# Reshaping a nanobody against a bacterial phosphatase

The starting design was a 114-residue nanobody modelled against the loops of a protein-tyrosine-phosphatase from Actinomycetes.

Target sequence, possibly one domain of the protein: MTVSPGLPGAPFRVLTVCTGNICRSPAVERLLAAGLAGGFRGGPPGPGGVEVGSAGTRAVVGAPISPQMAVLVAGRGVAADAFAARQLQESVVREADLVIALTRAHRSAVVELVPAAVRRTFTLRELARLAPLVDPAQLAAAGPRPAERLRALLPLAAAQRGQVAATPQDDDVTDPIGGSDALYARVFAQMEQAVEVVVGAVRRP

Starting nanobody: QVQLVETGGGLVQPGGSLRLSCTASGFTGKIDYMTWYRQAPGKQRELVAVIFPETGATNYTDSVRGRFTISRDNTKNMVYLQMNSLKPEDTAVYYCNVNNSKSWGQGTQVTVSS

The predicted pose of the binder on its target:
Amino acid sequence: MTVSPGLPGAPFRVLTVCTGNICRSPAVERLLAAGLAGGFRGGPPGPGGVEVGSAGTRAVVGAPISPQMAVLVAGRGVAADAFAARQLQESVVREADLVIALTRAHRSAVVELVPAAVRRTFTLRELARLAPLVDPAQLAAAGPRPAERLRALLPLAAAQRGQVAATPQDDDVTDPIGGSDALYARVFAQMEQAVEVVVGAVRRP
Amino acid sequence: QVQLVETGGGLVQPGGSLRLSCTASGFTGKIDYMTWYRQAPGKQRELVAVIFPETGATNYTDSVRGRFTISRDNTKNMVYLQMNSLKPEDTAVYYCNVNNSKSWGQGTQVTVSS
Repeated sequence: MTVSPGLPGAPFRVLTVCTGNICRSPAVERLLAAGLAGGFRGGPPGPGGVEVGSAGTRAVVGAPISPQMAVLVAGRGVAADAFAARQLQESVVREADLVIALTRAHRSAVVELVPAAVRRTFTLRELARLAPLVDPAQLAAAGPRPAERLRALLPLAAAQRGQVAATPQDDDVTDPIGGSDALYARVFAQMEQAVEVVVGAVRRP
Repeated sequence: QVQLVETGGGLVQPGGSLRLSCTASGFTGKIDYMTWYRQAPGKQRELVAVIFPETGATNYTDSVRGRFTISRDNTKNMVYLQMNSLKPEDTAVYYCNVNNSKSWGQGTQVTVSS
């Protein structure tokens, strides 16, 4: 007996991935959940039909979001509490409909764990670059909710992959751990900007 | 193969202090972070603190923030947990870990009782 993430009535599941699961991927998790009118794992459900979670390739299991990042997330009116870091596992990847990695190395780790995930795994900045290239009419035709539009977005964005040369600097989000408040703020802004692009693509009227 | 040895536990009164030590041996490769966990009777093992040795950054679970301090001795490959203002709720077996390793030591018992 197998439970499929794509069954009718099930939420569209997004998984964000970084190393420690205490800075980058939790911030993206919470920003995406808020922007997509969705829920986060362990939180109340949302009307957008999307559930967002996160995991780490070498997670500090049980840790809260780093205080410096939590302040930035909370500063946007987005919940940063009720969070515990978890280890990336094969089952977690298999349950996800979309995986958003914070670096190319994180994307590679996901695909090494579950090779079948290659067409549904993007770096955050890659997805933010590809989503605007997709014809908005094709997304609108998929339905009114973020869940339906994200489901349509994946194959269309994947088809655009490789059309533009990109370097690791174009795809990777710097690990802010141990850095200055200014570095945390710059990293947060970079992630927030990319999230806004992705949310905008699927929340358009 | 990684071997972890925890020491420094004991019986203390509420408000007291203890300093735990952990020696990691047999480790090969880069240490990304070192952690302390604890497990009270009938409860799951929970994170207490983490240190990232490359940058010196630390993080703590909320229940110990401001009372516990994690630190490292790079010359001896040791990690420490300074525990101040101890409460009965801190009673547990304390374990260290490196890089979320599947290897665990025997732990060291901390008992806070009046």

Numbering runs sequentially along each chain, with no antibody scheme. In the binder's CDR1, D32 formed a salt bridge with target R58, while Y33 hydrogen-bonded to the backbone of target R58 and A59 and leaned on R58 and V60. In CDR2, V50 touched target V60, F52 nestled against target I22, V60 and I177, and T55 met target G178.

In CDR3, N99 lay against target R58, and N100 hydrogen-bonded to target Q87. From the framework, Y37 hydrogen-bonded to the backbone of target V61, and L47 covered target G62 and A63.

All structures and binding outcomes here were predicted by computer, not measured. Each trial altered the best design so far, called the parent sequence.

## Trial 1: D32N

Replacing aspartate with asparagine in CDR1 came out behind in the prediction. Asparagine is similar in size but lacks the charge that paired with target R58, a plausible cause. The variant could not be placed reliably on the target.

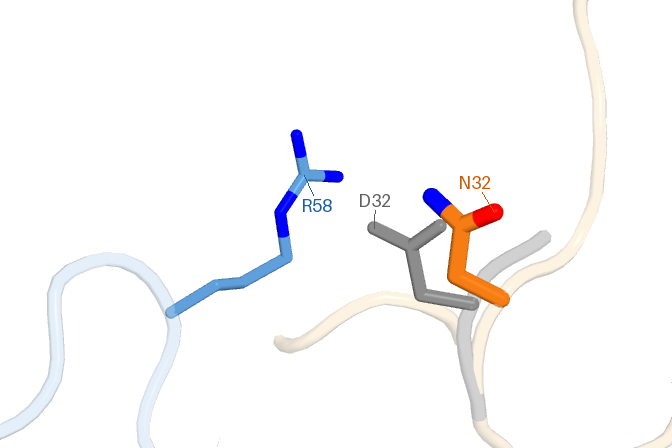
D32N overlaid on the parent's pose near target R58, with the old side chain gray, the new one orange and target residues blue. Here and below, any dashes link polar atoms that lie close in one sampled model; the text counts only contacts that most of the models share.

## Trial 2: D32T and T55V

Together, D32T and T55V were predicted to weaken binding. The first removed the charge facing target R58, and the second removed a hydroxyl beside target G178. No dependable pose emerged, and neither replacement can be blamed alone.

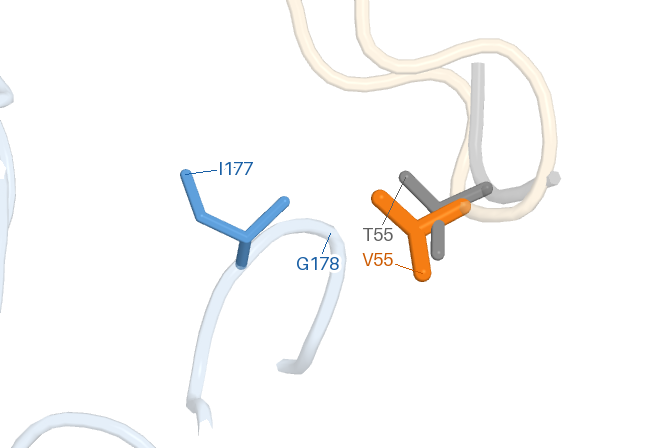
T55V overlaid on the parent's pose, with target I177 and G178.

## Trial 3: Y33H

With Y33H in CDR1, the design was predicted to bind more tightly and became the parent sequence. Histidine kept the hydrogen bond to target A59's backbone and the packing against V60, but gave up tyrosine's contacts with R58. Binder L47 also reached target V60, so the smaller ring may have let the surfaces settle together.

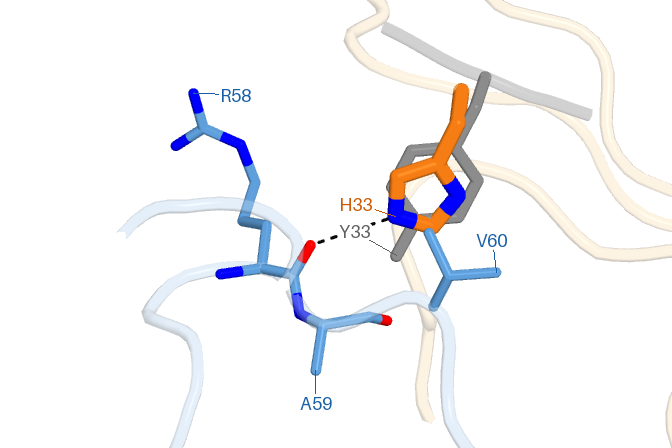
Y33H beside target R58, A59 and V60.

## Trial 4: N100T

The CDR3 replacement N100T came out ahead in the prediction and was carried forward. Asparagine had hydrogen-bonded to target Q87, whereas threonine bonded to the backbone of target A59 and rested against V61. Its hydroxyl and methyl groups probably suited a loop offering both exposed backbone and nonpolar side chains.

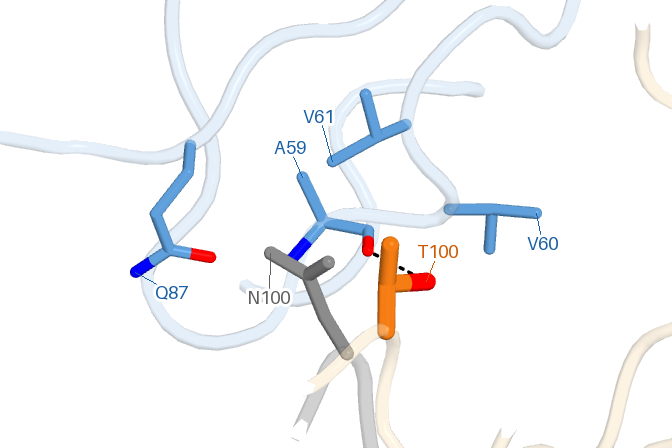
N100T with target A59, V60, V61 and Q87.

## Trial 5: F52L

Predicted binding was far weaker with F52L in CDR2. Phenylalanine had spanned target I22, V60 and I177, and the variant found no convincing placement. Leucine is also hydrophobic, which suggests that the ring's size or flat shape mattered.

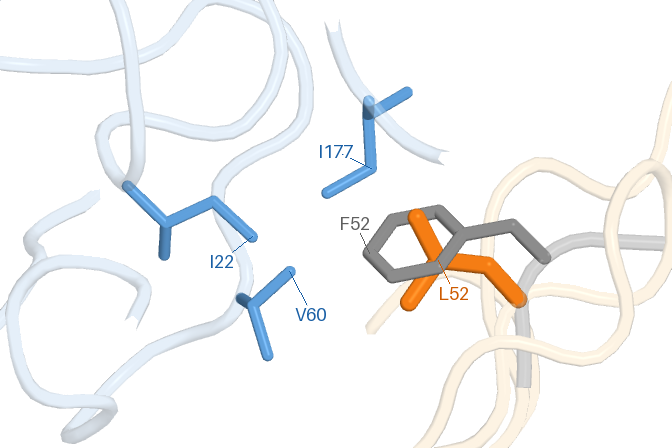
F52L facing target I22, V60 and I177.

## Trial 6: G29F

G29F, in CDR1, fell far behind in the prediction. Neither residue touched the target consistently, yet the binder shifted and its N99 lost contact with target R58. Glycine may have allowed a loop shape that bulky phenylalanine could not adopt.

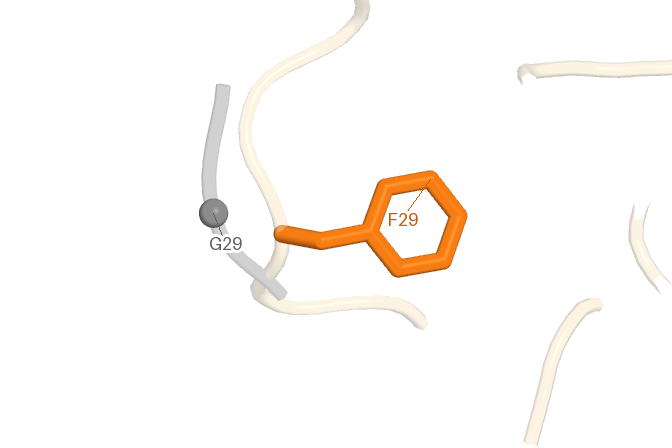
G29F, with no target residue near enough to draw.

## Trial 7: H33Y

Restoring tyrosine through H33Y gave a design predicted to bind far more weakly. In this parent, histidine hydrogen-bonded to the backbone of target R58 and A59. Tyrosine lay against R58, A59 and V60 but kept only the A59 bond, while binder T100 lost its own bond to target A59. The larger ring may have disturbed how these binder residues shared the loop.

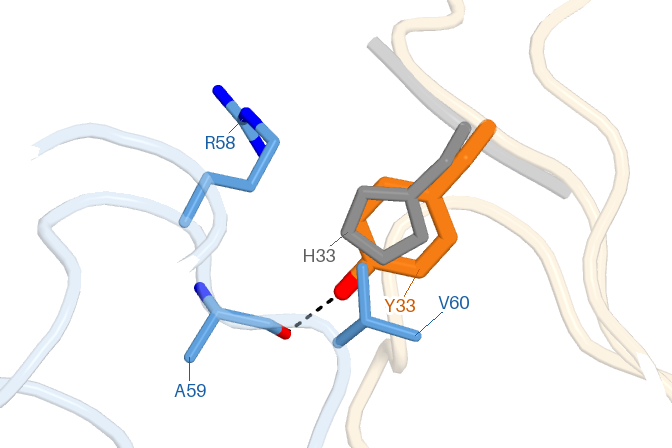
H33Y beside target R58, A59 and V60.

## Trial 8: A57G

The prediction put A57G, in CDR2, far behind the parent sequence. Alanine had only grazed target I177 and G178, and the variant had no reliable pose. Such light contact hardly explains the drop, although glycine could have loosened the loop.

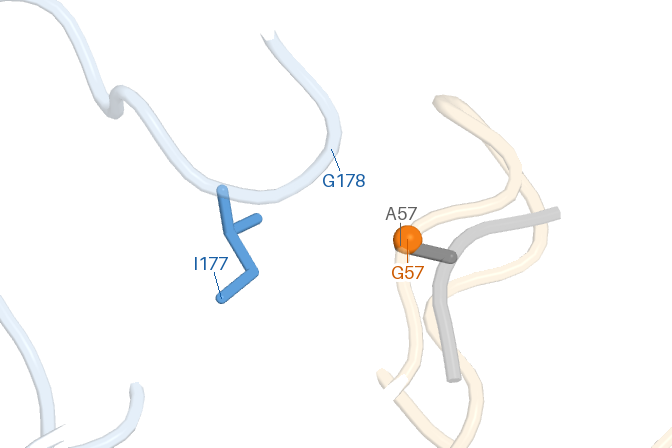
A57G near target I177 and G178.

## Trial 9: D32S

The D32S variant was predicted to bind far more weakly. Aspartate had lain against target R58 and formed a salt bridge with it, while serine met target I177 in a different binding pose. As with the earlier replacements here, losing the charge may have removed an anchor.

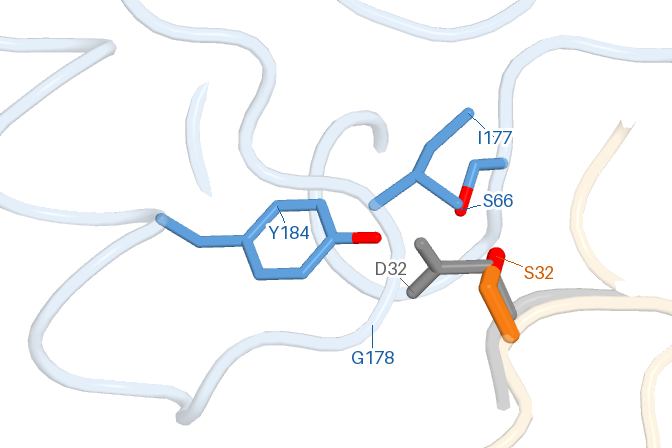
D32S with the old binder overlaid on the new pose, near target S66, I177, G178 and Y184.

## Trial 10: F52P

F52P landed far behind in the prediction. The aromatic ring facing target I22, V60 and I177 was gone, and the binder's position became uncertain. Proline probably lacked the reach, and may also have strained the backbone.

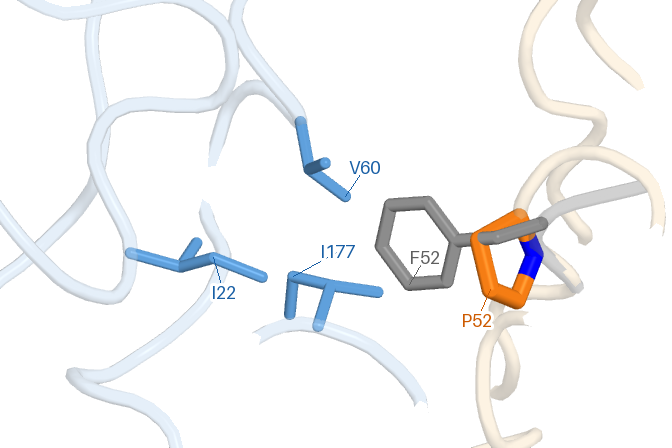
F52P overlaid on the parent's pose, with target I22, V60 and I177.

## Trial 11: F52N

Much weaker binding was also predicted for F52N. There was no trustworthy pose to inspect, but a small polar amide seems a poor match for the greasy patch of target I22, V60 and I177.

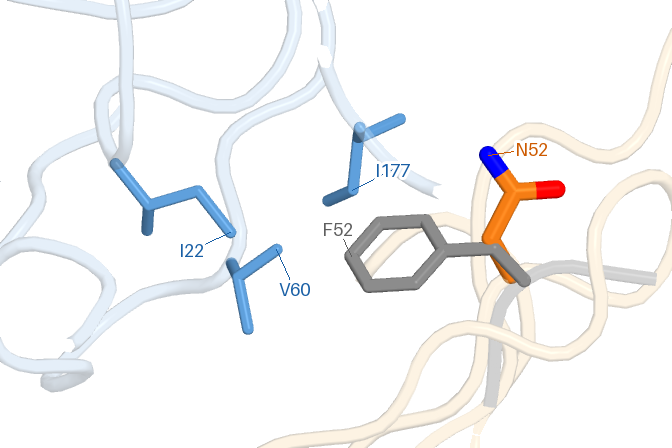
F52N near target I22, V60 and I177.

## Trial 12: F52M

With F52M, the design came out far behind in the prediction. Methionine merely brushed target I22, V60 and I177, and binder L47 traded contact with target V60 for G62. A flexible hydrophobic chain apparently could not stand in for a broad, rigid ring.

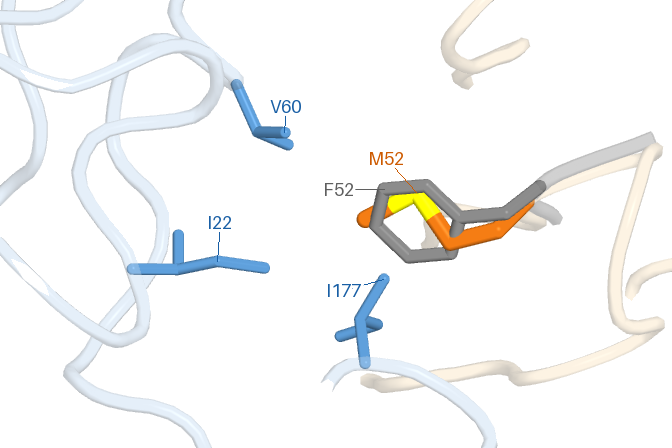
F52M facing target I22, V60 and I177.

## Trial 13: N59L and N99D

Combining N59L in CDR2 with N99D in CDR3 tightened predicted binding, and both entered the parent sequence. Binder N59 had touched target P67, while leucine lay against target P64, a natural nonpolar partner. Binder D99 turned a packing contact with target R58 into a salt bridge.

Other contacts rearranged. The backbone of binder K30 gained a hydrogen bond to target R58, and binder T100 settled against target R58 and A59. Meanwhile, binder D32 lost its salt bridge, H33 its bond to target R58's backbone, and L47 its contact with target V60. The arginine had effectively changed acidic partners, but neither replacement was tested alone, so the gain belongs to the pair.

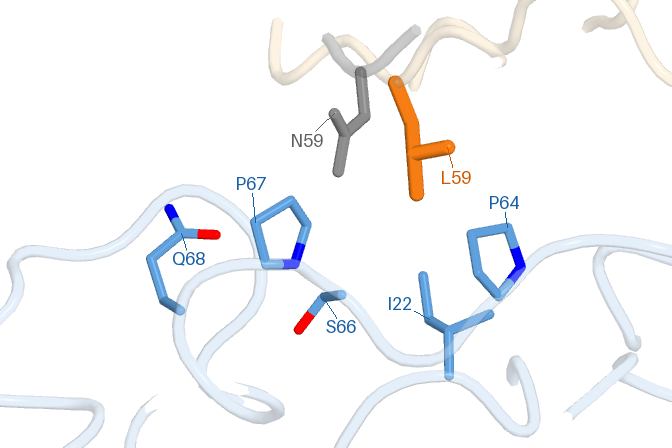
N59L with target I22, P64, S66, P67 and Q68.

## Trial 14: H33Y and L59N

The double reversion H33Y and L59N dropped far behind in the prediction. It removed the histidine that met target A59 and V60 and the leucine on target P64, leaving no credible pose. The result agrees with trial 7 but cannot isolate leucine's contribution.

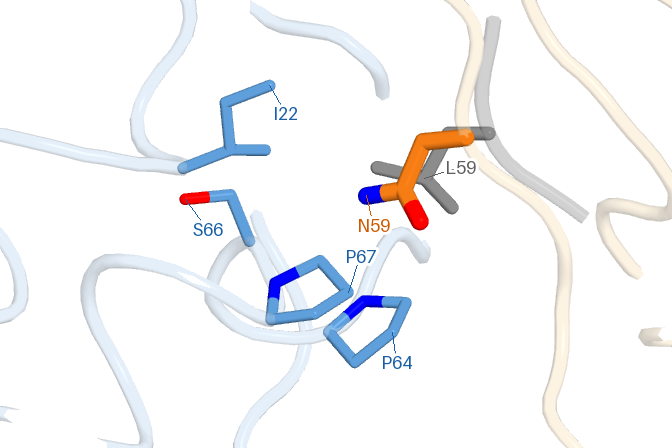
L59N with target I22, P64, S66 and P67.

## Trial 15: K30E

Reversing a CDR1 charge with K30E left predicted binding about the same, and the parent sequence stayed. Both residues hydrogen-bonded to target R58 through their own backbone, which probably explains why charge mattered little.

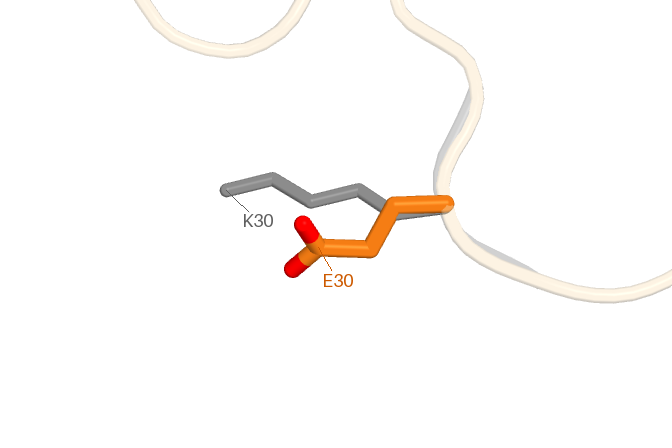
K30E, with no target residue near enough to draw.

## Trial 16: K30S

K30S came out roughly level in the prediction and was not kept. Serine made the same backbone hydrogen bond to target R58, suggesting that side-chain length was also unimportant here.

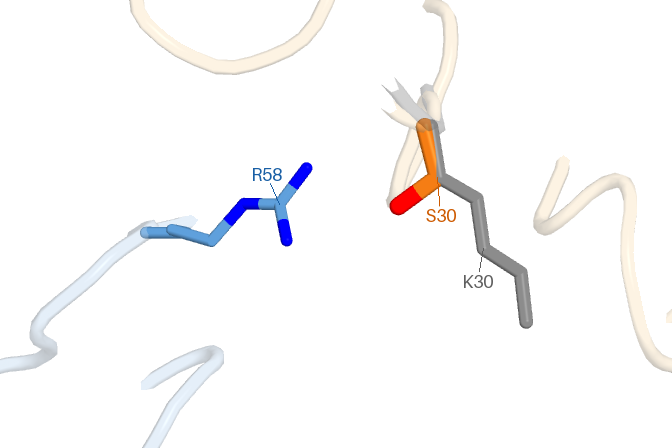
K30S beside target R58.

## What this target wants from a binder

The best design, from trial 13, carried Y33H, N59L, N99D and N100T. It was predicted to bind far more tightly than the starting nanobody, with a confidently modelled interface.

Final sequence: QVQLVETGGGLVQPGGSLRLSCTASGFTGKIDHMTWYRQAPGKQRELVAVIFPETGATLYTDSVRGRFTISRDNTKNMVYLQMNSLKPEDTAVYYCNVDTSKSWGQGTQVTVSS

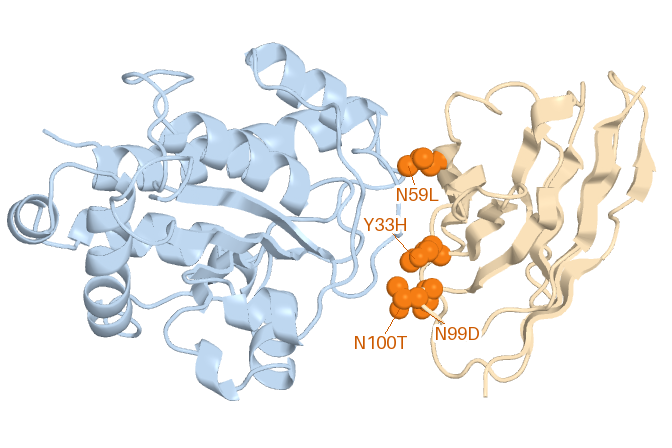
The final complex, with the target pale blue, the binder pale orange and the side chains changed from the start as orange spheres.

The predictions favor phenylalanine at binder position 52, against target I22, V60 and I177. Leucine, methionine, proline and asparagine all fared far worse, though no other aromatic was tried. Along the target loop around A59, they favor compact residues that can both pack and hydrogen-bond: histidine at binder position 33 and threonine at 100.

They also favor an acidic partner for target R58, supplied first by binder D32 and finally by D99, which arrived together with a leucine at 59 facing target P64. Binder Y37, L47, V50 and T55 completed the interface but were never varied alone.

Binder position 30 tolerated different side chains, probably because its backbone made the contact. Sparse contact did not guarantee such freedom, however: the predictions argue against phenylalanine at 29 and glycine at 57, as well as against restoring tyrosine at 33 or leaving target R58 without a negative charge to pair with.